# Fitting a minibinder to a DUF4249 domain-containing protein

This site mixes aromatic and aliphatic side chains with charged ones, so a binder has to cover greasy surface without stranding polar groups away from water. The target is a DUF4249 domain-containing protein from Putridiphycobacter roseus.

Target sequence: MKYFTLIFCIILLLASCEKNNVKEYTADFQDQFRTYIEVNYQQESNSTRVLVLFSHPIYFYSSLKLPSNSYIKVNGIDLIEYEYGYSNDFVGKPICNIEFKDTDGTVYKNVLVPPDTAYFIDFPDTVFSVGDFTFQVNTPNLDSNERTGICQSCDLYERDFKPLIDSLYSLEDLDIHQQTNNYLLLYLYKTHLKPKLPAGGGSIIYNYIVPKTFYVE

Starting minibinder, 88 residues: GRVVVEAQLEVRDGKIHYELDFRIEGLDRPPSPEKEARIEELRAKLERSLDRLFERYKPPEDEDELSHGVVRRLHDFIVAVHEVLKSS

Computed backbone of the complex, before any changes:
Amino acid sequence: MKYFTLIFCIILLLASCEKNNVKEYTADFQDQFRTYIEVNYQQESNSTRVLVLFSHPIYFYSSLKLPSNSYIKVNGIDLIEYEYGYSNDFVGKPICNIEFKDTDGTVYKNVLVPPDTAYFIDFPDTVFSVGDFTFQVNTPNLDSNERTGICQSCDLYERDFKPLIDSLYSLEDLDIHQQTNNYLLLYLYKTHLKPKLPAGGGSIIYNYIVPKTFYVE
Amino acid sequence: GRVVVEAQLEVRDGKIHYELDFRIEGLDRPPSPEKEARIEELRAKLERSLDRLFERYKPPEDEDELSHGVVRRLHDFIVAVHEVLKSS
């Protein structure tokens, strides 16, 4: 059995701020459109953002909209449509009961439970020497659907640093600035197994995001 | 105006290769040099993020997860470029 390894050209068209949007709907691609769901917990603000992107089956873009006889809800609350998808913010890290009603009346239900906490182990608020400083993170017993990593910016996907061994990291591999505060993000990424989605497929993921702010002399 | 991102992705020898073609169409006037610089920084961030995503991917595993990562990164890029174009 072989997977197809060829990924086709992606063409994304974005209307500018003053341009009207030509909407395409999930109903136009019934049983073919892709469904991507992200649950992002930010420990710093103690908030969960749920983002849903309905994508064209061939072109990897996220601008398909739900027709009026369809809905996407989390814990009974409709997600809010915006130009590129559906989202809402929730206080804390609730268990997320995600309910998607497709245009044919089929209801897809997924339950996302927040993963166990990841954290920085004994990481001080002040670091005096970058060159010999190492730190550890707690990511006990990762399942095959779980990953962890460290990023330096709010652009979580920009950089993912490799540990020295296991979960031990060095500041020397990072872009650290002296005489100021520095910022790291520890994330735990979990793919929801056996997602209940329409035939076009897609994925559901959970991100658990833990910030660390520290001053470097 | 509108932002057009064209991406071609293929897998060769178990590795993902891609090319991005990015342009802005339909503007009454070109973006200022400051906005162009900010947009180019966003493009560079997108490329680094995609490089990292593809480095982690081990085919033939979970193509749905990979496509999710690509779609989200393109989404974030487009949103950010739109915000730059709207700013004063």
């Amino acid at each position: 059995m072989k997977y197809f390894t060829l990924i086709f050209c992606i063409i994304l068209l974005l209307a500018s701020c003053e341009k009207n949007n030509v909407k395409e709907y999930t109903a136009d691609f019934q049983d073919q459109f892709r469904t991507y769901i992200e649950v992002n917990y930010q420990q710093e603000s103690n908030s969960t953002r749920v983002l849903v992107l309905f994508s064209h089956p061939i072109y990897f873009y996220s601008s398909l909209k739900l027709p009026s006889n369809s809905y996407i809800k989390v814990n009974g609350i409709d997600l809010i449509e915006y130009e590129y998808g559906y989202s809402n913010d929730f206080v804390g890290k609730p268990i997320c009961n995600i309910e998607f009603k497709d245009t044919d009346g089929t209801v897809y239900k997924n339950v996302l439970v927040p993963p166990d906490t990841a954290y920085f182990i004994d990481f001080p608020d002040t670091v005096f020497s970058v060159g010999d400083f190492t730190f550890q993170v707690n990511t006990p017993n990762l399942d095959s659907n779980e990953r962890t990593g460290i990023c330096q910016s709010c652009d979580l996907y920009e950089r993912d640093f490799k540990p020295l061994i296991d979960s031990l990291y060095s500041l020397e591999d990072l872009d650290i600035h002296q005489q100021t505060n520095n910022y790291l993000l520890l994330y735990l990424y979990k793919t929801h197994l056996k997602p209940k989605l329409p035939a076009g497929g897609g994925s559901i993921i959970y991100n658990y995001i833990v910030p660390k702010t520290f001053y470097v002399e | 105006g509108r932002v057009v991102v064209e991406a071609q992705l293929e897998v060769r020898d178990g590795k993902i290769h891609y090319e991005l073609d990015f342009r802005i169409e339909g503007l009454d006037r070109p973006p200022s040099p400051e906005k162009e610089a900010r947009i180019e920084e966003l493009r560079a961030k997108l490329e680094r993020s995609l490089d990292r995503l593809f480095e982690r991917y081990k085919p033939p595993e979970d193509e749905d997860e990979l496509s999710h990562g690509v779609v989200r990164r393109l989404h974030d890029f487009i949103v950010a470029v739109h915000e730059v174009l709207k700013s004063s």

Every structure and binding outcome here comes from computation rather than measurement. Each variant is built on the running best, initially the starting design.

## The second helix and the aromatic patch

Variant 1 combines Q8H, V71L and I78N. In the binder's second helix, V71 rests against target Y36 and F60, and I78 against target L12, L14 and Y84; Q8 has no steady partner. Predicted binding worsens. L71 adds target L53 and Y61, while N78 loses target L14. Leucine may fit awkwardly despite reaching further, but its effect is not isolated.

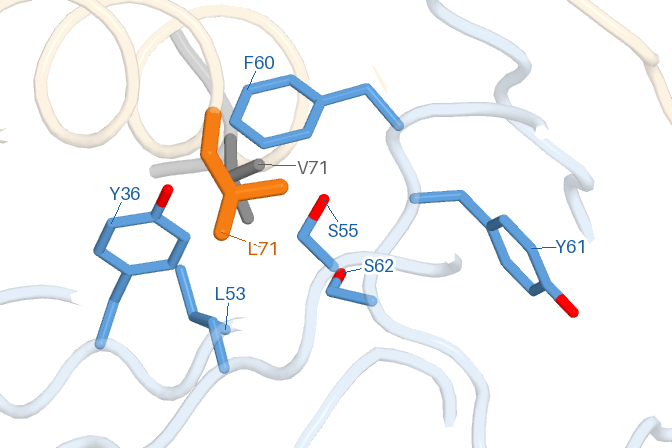
V71L, with the old side chain gray, the new one orange, and target residues including Y36, L53 and F60 blue. The close-ups each come from a single predicted structure, whose polar contacts are dashed; the text follows the consensus of the predictions, so the two can differ.

Variant 2 changes the same valine with V71N and adds E6L in the first strand, where E6 touches target C9. With both in place, modelled binding falls. L6 moves to target I10, and N71 hydrogen-bonds to target Y36 but loses F60. A polar amide probably covers those rings less well.

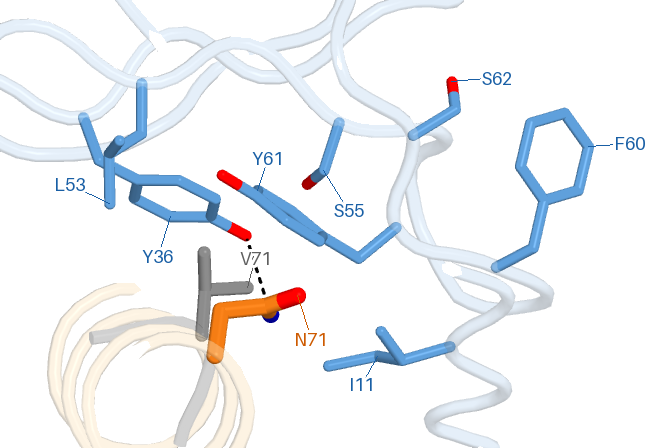
V71N beside target Y36, L53 and F60.

Variant 3 carries G1M, I24L and H68Y. Binder H68 lies against target Y36 and I205 and hydrogen-bonds to target E38 and S203; G1 pairs with the target's S16 backbone, and I24 has no partner. Versus the running best, this is predicted to be the weaker binder. The pose shifts, and Y68 keeps the E38 bond but loses S203, suggesting that tyrosine is too long to bridge both.

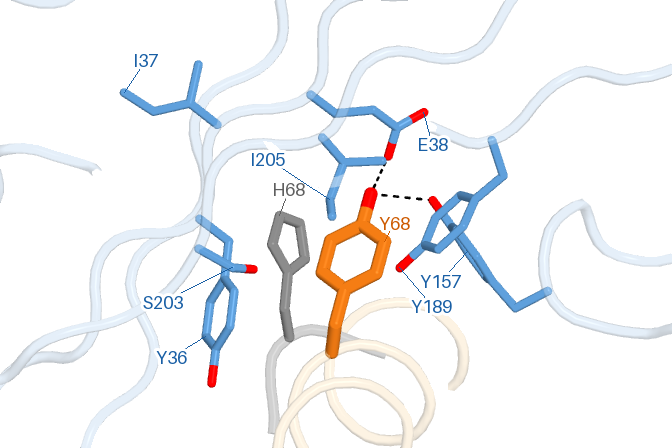
H68Y among target Y36, E38, S203 and I205.

## The first strand and flanking contacts

Variant 4 brings V4F, R52K and D62N. R52, in the binder's first helix, touches target E158 and R159; V4 grazes target L12, and D62 is free. Computed affinity turns out essentially unchanged. In a shifted pose, K52 loses its contacts while F4 finds target F60, possibly an even trade.

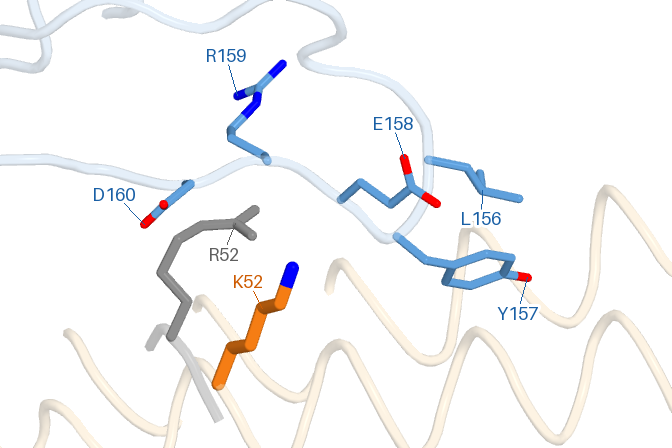
R52K near target E158 and R159.

Variant 5 puts V5T, E6L and E10M into the first strand, where the old residues respectively pair with target L12, touch C9 and graze L6. Relative to the running best, the modelled interaction is neither stronger nor weaker. The pose moves and those contacts fade, so this strand arrangement seems dispensable.

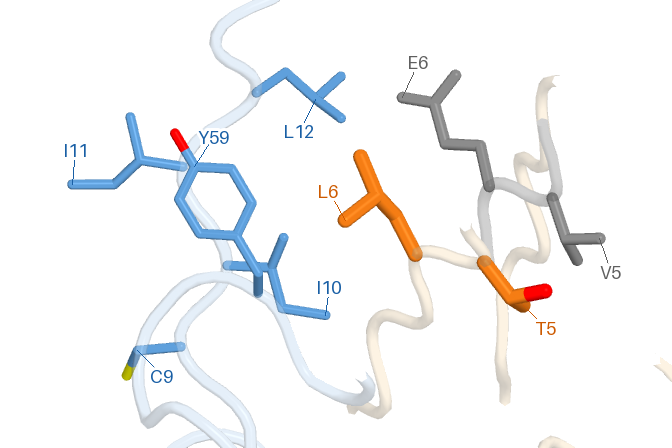
V5T and E6L alongside target C9, I10 and L12.

Variant 6 combines H17Y, I78R and V79E. Binder I78 and V79 both lean on target Y84, while H17 has no partner. Predicted binding holds. Both new helix residues still reach Y84 in an altered pose, and E79 forms a salt bridge with target R49. Their aliphatic stems may preserve enough packing.

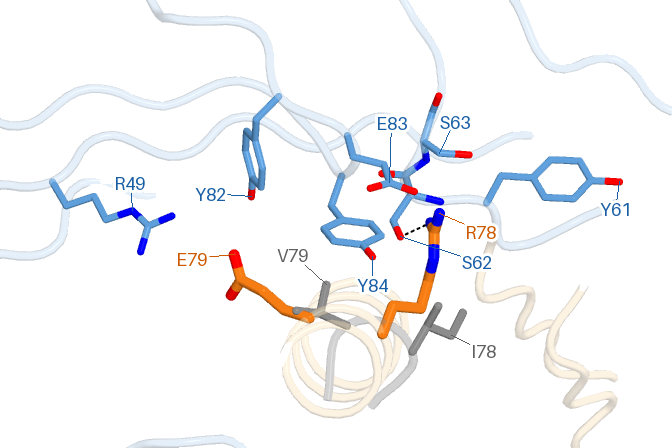
I78R and V79E near target R49 and Y84.

## Polar residues along the helices

Variant 7 pairs S49Y with R72N. Binder S49 hydrogen-bonds to the target's Y157 backbone; R72 makes a salt bridge with target E38 and lies against L51 and Y157. With these in place, expected binding falls. N72 retains only a hydrogen bond to E38, Y49 makes glancing contacts, and binder H68 loses E38. Short, neutral asparagine probably cannot replace arginine's reach and charge.

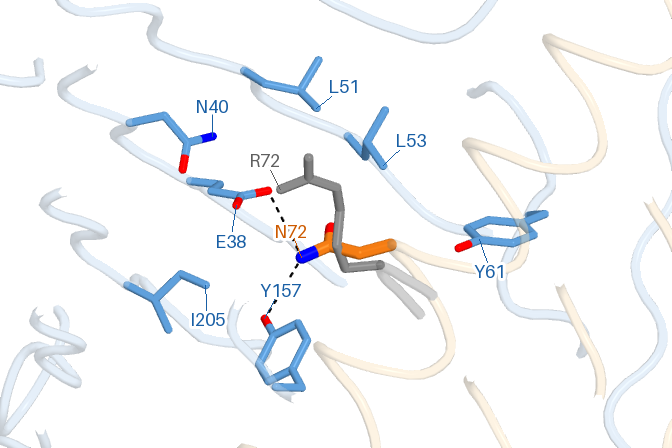
R72N facing target E38, L51 and Y157.

Variant 8 makes V79E and H82F, where the old residues touch target Y84 and L14 respectively. Versus the running best, it is predicted to bind far more weakly. E79 stays on Y84, F82 spreads over target L12, L13 and L14, and binder R72 loses target L51. Since V79E was tolerated in other company, H82F is the likelier cause, though these contacts hardly explain so large a drop.

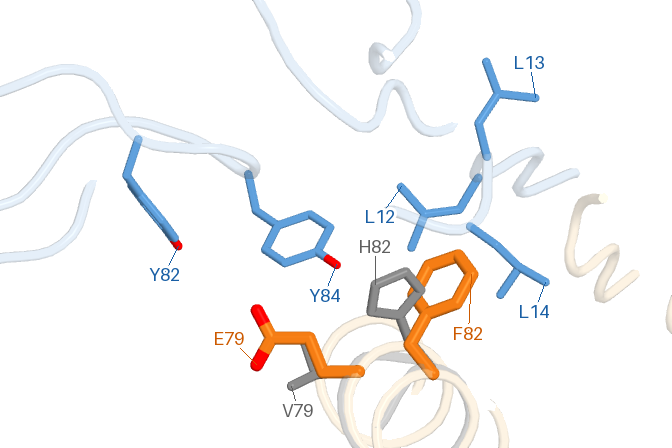
H82F and V79E near target L12, L14 and Y84, with the old binder laid onto the new pose.

Variant 9 joins V71I, facing target Y36 and F60, to R72N, at the salt bridge with target E38. Computed affinity comes out lower. The pose shifts, I71 keeps both rings, and N72 again offers only a hydrogen bond. Losing arginine is the plausible common thread with variant 7.

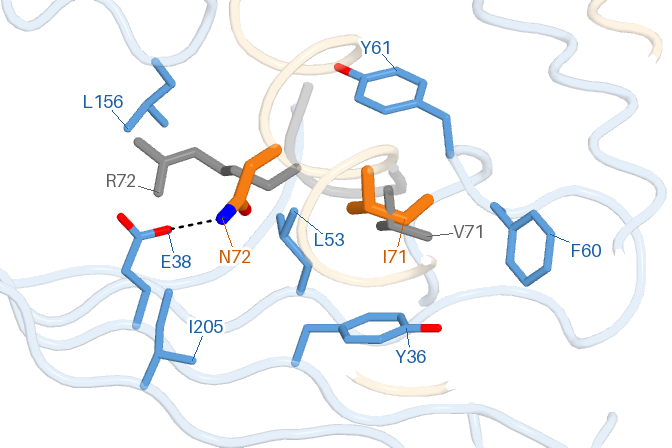
V71I and R72N near target Y36, E38 and F60.

Variant 10 carries E6I, D64V and D76L. Binder D64 pairs with target R34 and touches G202; E6 meets target C9, and D76 grazes target Y157. Relative to the running best, the predicted interaction is weaker. V64 and L76 find target T191 and L156 respectively, but this packing may not repay the lost salt bridge and binder E65's lost hydrogen bond to target Y189.

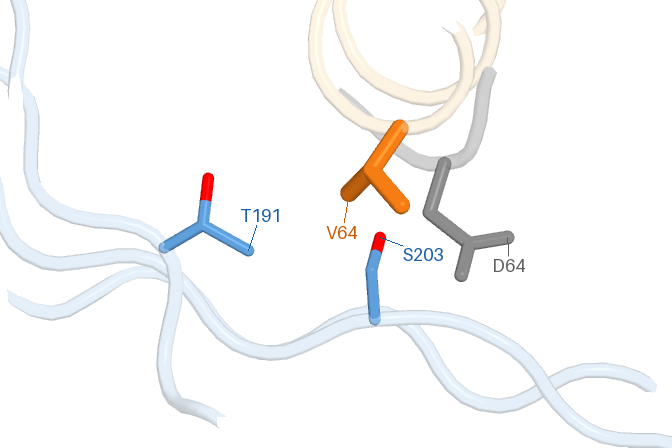
D64V near target T191 and S203, with the old binder superposed on the new pose.

## The strands and the helix face

Variant 11 makes R2D and P60A. Binder R2 skims target L13 and L14, and loop residue P60 touches target Y3. Modelled binding holds. D2 settles against L13 and A60 has no partner, so the proline contact appears unimportant.

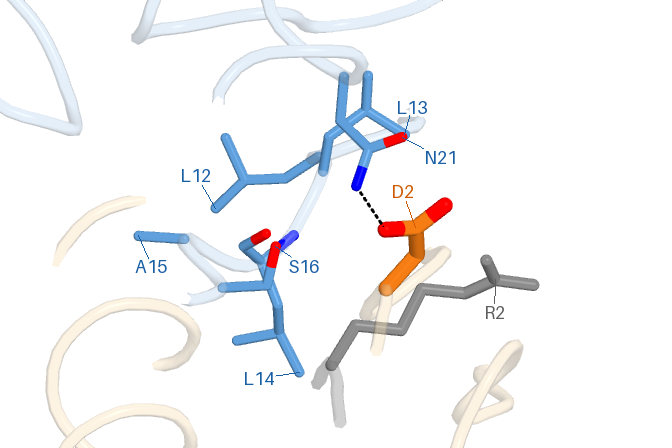
R2D beside target L13 and L14.

Variant 12 combines A7V, S67G and I78M. Binder A7 pairs with the target's I10 backbone, S67 touches target Y36 and F60, and I78 spans target L12, L14 and Y84. With these in place, predicted binding rises, and all three are carried forward. V7 now brushes target I58, Y59 and F60, M78 keeps only Y84, and binder V71 gains target L53. The binder may seat better on the aromatic patch as it releases the target's N-terminal segment, but no single substitution earns the credit.

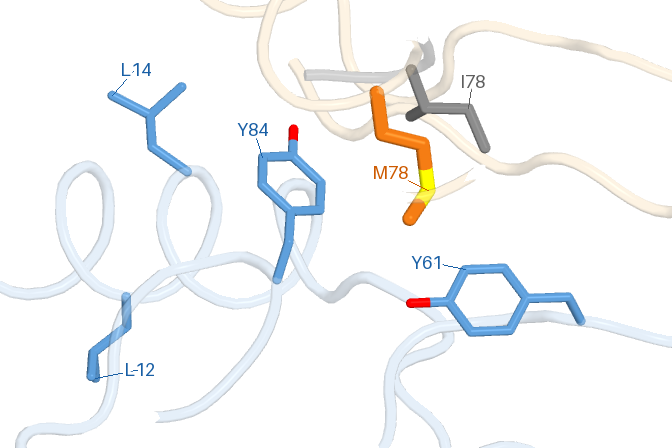
I78M among target L12, L14 and Y84.

Variant 13 introduces E25P, L42I and G67N, at residues lightly touching target N21, Y157 and Y36 respectively. Versus the new running best, it is expected to be a far weaker binder. No reliable pose emerges. Proline might disrupt the second strand, or asparagine might crowd Y36.

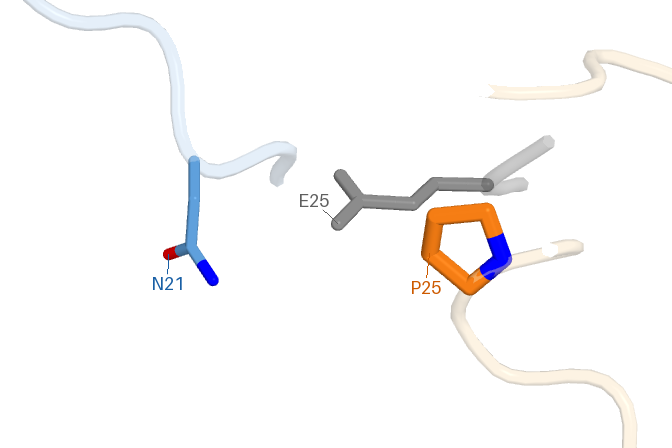
E25P near target N21, with the variant laid onto the earlier design's pose.

Variant 14 makes S49V, H68L and H75Y. Binder S49 touches target Y157, H68 bridges target E38 and S203, and H75 hydrogen-bonds to target Y82 beside L53 and Y84. Computed affinity turns out far lower, and the binder cannot be placed with confidence. Leucine cannot make histidine's side-chain hydrogen bonds, a likely contributor, and tyrosine may overfill position 75.

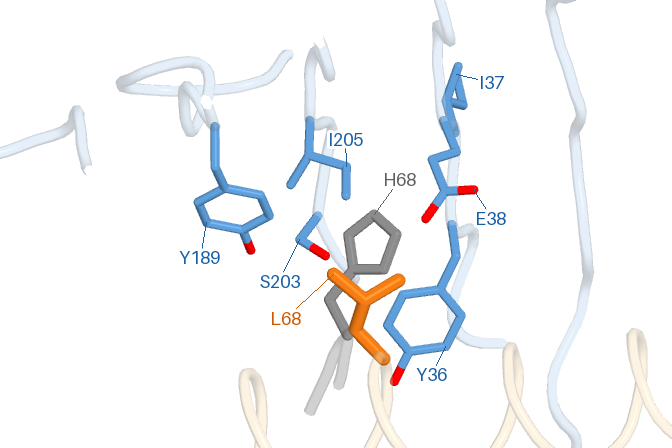
H68L among target Y36, E38 and S203.

Variant 15 pairs L74E with F77Q in the second helix. Binder L74 grazes target Y61, and F77 rests on target Y157. Relative to the running best, the predicted interaction is much weaker, with no dependable docking arrangement. Making both hydrophobic residues polar could disturb either the interface or the binder's own fold.

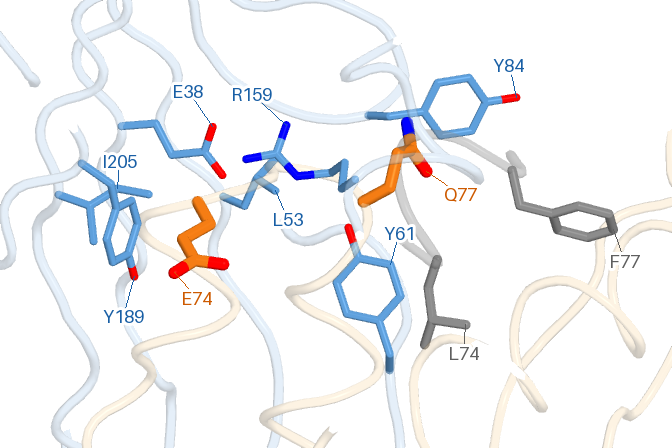
L74E and F77Q overlaid on the earlier design's pose, with target L53, Y61 and Y84.

Variant 16 carries L66N, D76S and H82Q. Binder L66 has no target partner, D76 skims target L156 and Y157, and H82 touches target E83 and hydrogen-bonds to Y84. Modelled binding worsens sharply. The pose shifts, yet Q82 keeps the Y84 bond. The contacts explain little; L66 may support the binder's own packing.

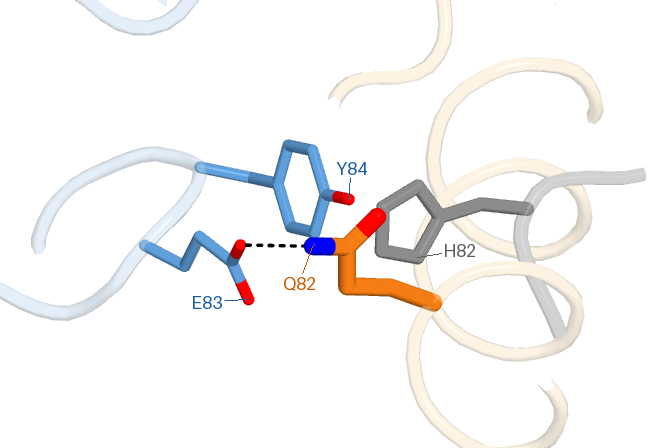
H82Q beside target E83 and Y84.

## The strands and the target's loops

Variant 17 makes V5A and D21R. Binder V5 grazes target Y61, while second-strand D21 has no steady contact. With both in place, predicted binding rises, making this the running best. A5 brushes target F60 and Y61, and R21 brushes target C17. The benefit may come from the shifted pose, in which binder R2 reaches target E83 and binder V3 gains packing and a backbone hydrogen bond with target Y84.

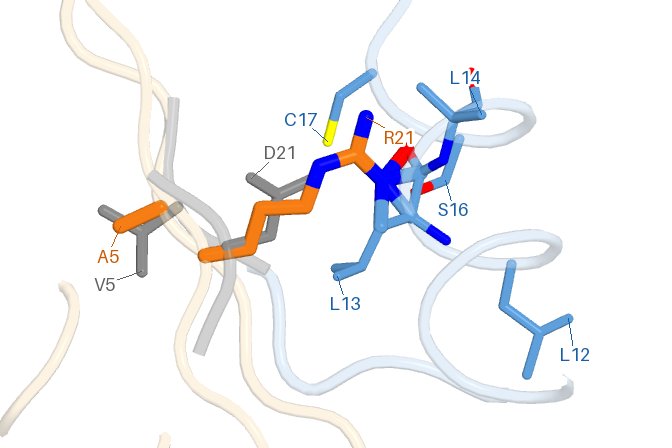
V5A and D21R with target L12, L14 and C17, the old binder laid onto the new pose.

Variant 18 combines G1M, V4L and E6R. Of the old residues only E6 has a steady partner, target Y61. Versus the running best, this is predicted to be the stronger binder, and the substitutions are kept. After another shift, L4 lies against Y61, R6 spans target Y59 and Y61, and binder E65 hydrogen-bonds to target T191; M1 remains free. The longer side chains probably cover the tyrosines better, and arginine generally suits aromatic faces.

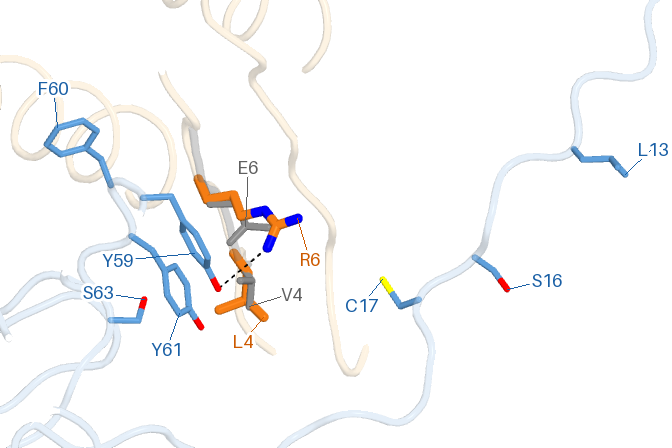
E6R and V4L near target Y59, F60 and Y61.

## What the interface asks of a binder

The overall best is variant 18, predicted to bind far better than the start, with a confidently modelled interface. It carries G1M, V4L, V5A, E6R, A7V, D21R, S67G and I78M.

Final sequence: MRVLARVQLEVRDGKIHYELRFRIEGLDRPPSPEKEARIEELRAKLERSLDRLFERYKPPEDEDELGHGVVRRLHDFMVAVHEVLKSS

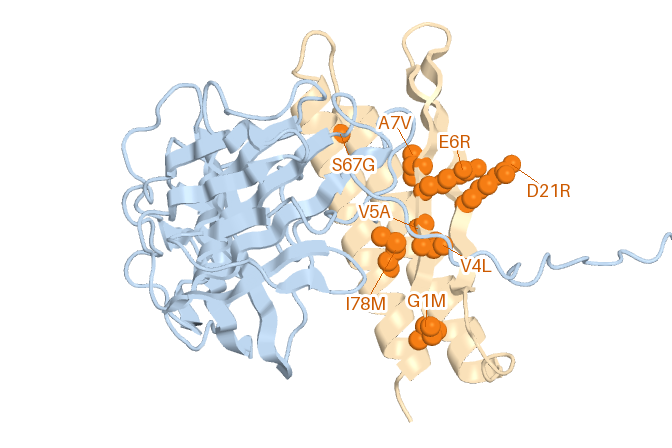
The final complex, target pale blue and binder pale orange, with side chains that differ from the start as orange spheres.

Because substitutions come in groups, individual preferences remain inferences. The predictions favor an interface anchored by the binder's second helix: histidine at 68 bridging target E38 and S203, compact valine at 71 against target Y36 and F60, arginine at 72 pairing with target E38, and histidine at 75 bonding to target Y82. Binder M78, V79 and H82 gather around target Y84, with some latitude at 78 and 79.

In the first strand, they favor a small residue at 5, leucine at 4 and arginine at 6 over the target's Y59–Y61 loop, and backbone hydrogen bonds from binder V3 and V7 to target Y84 and F60. They disfavor designs that replace the histidines at 68, 75 or 82, shorten R72, strip the charge from D64, put proline in the second strand, or make binder L66, L74 and F77 polar.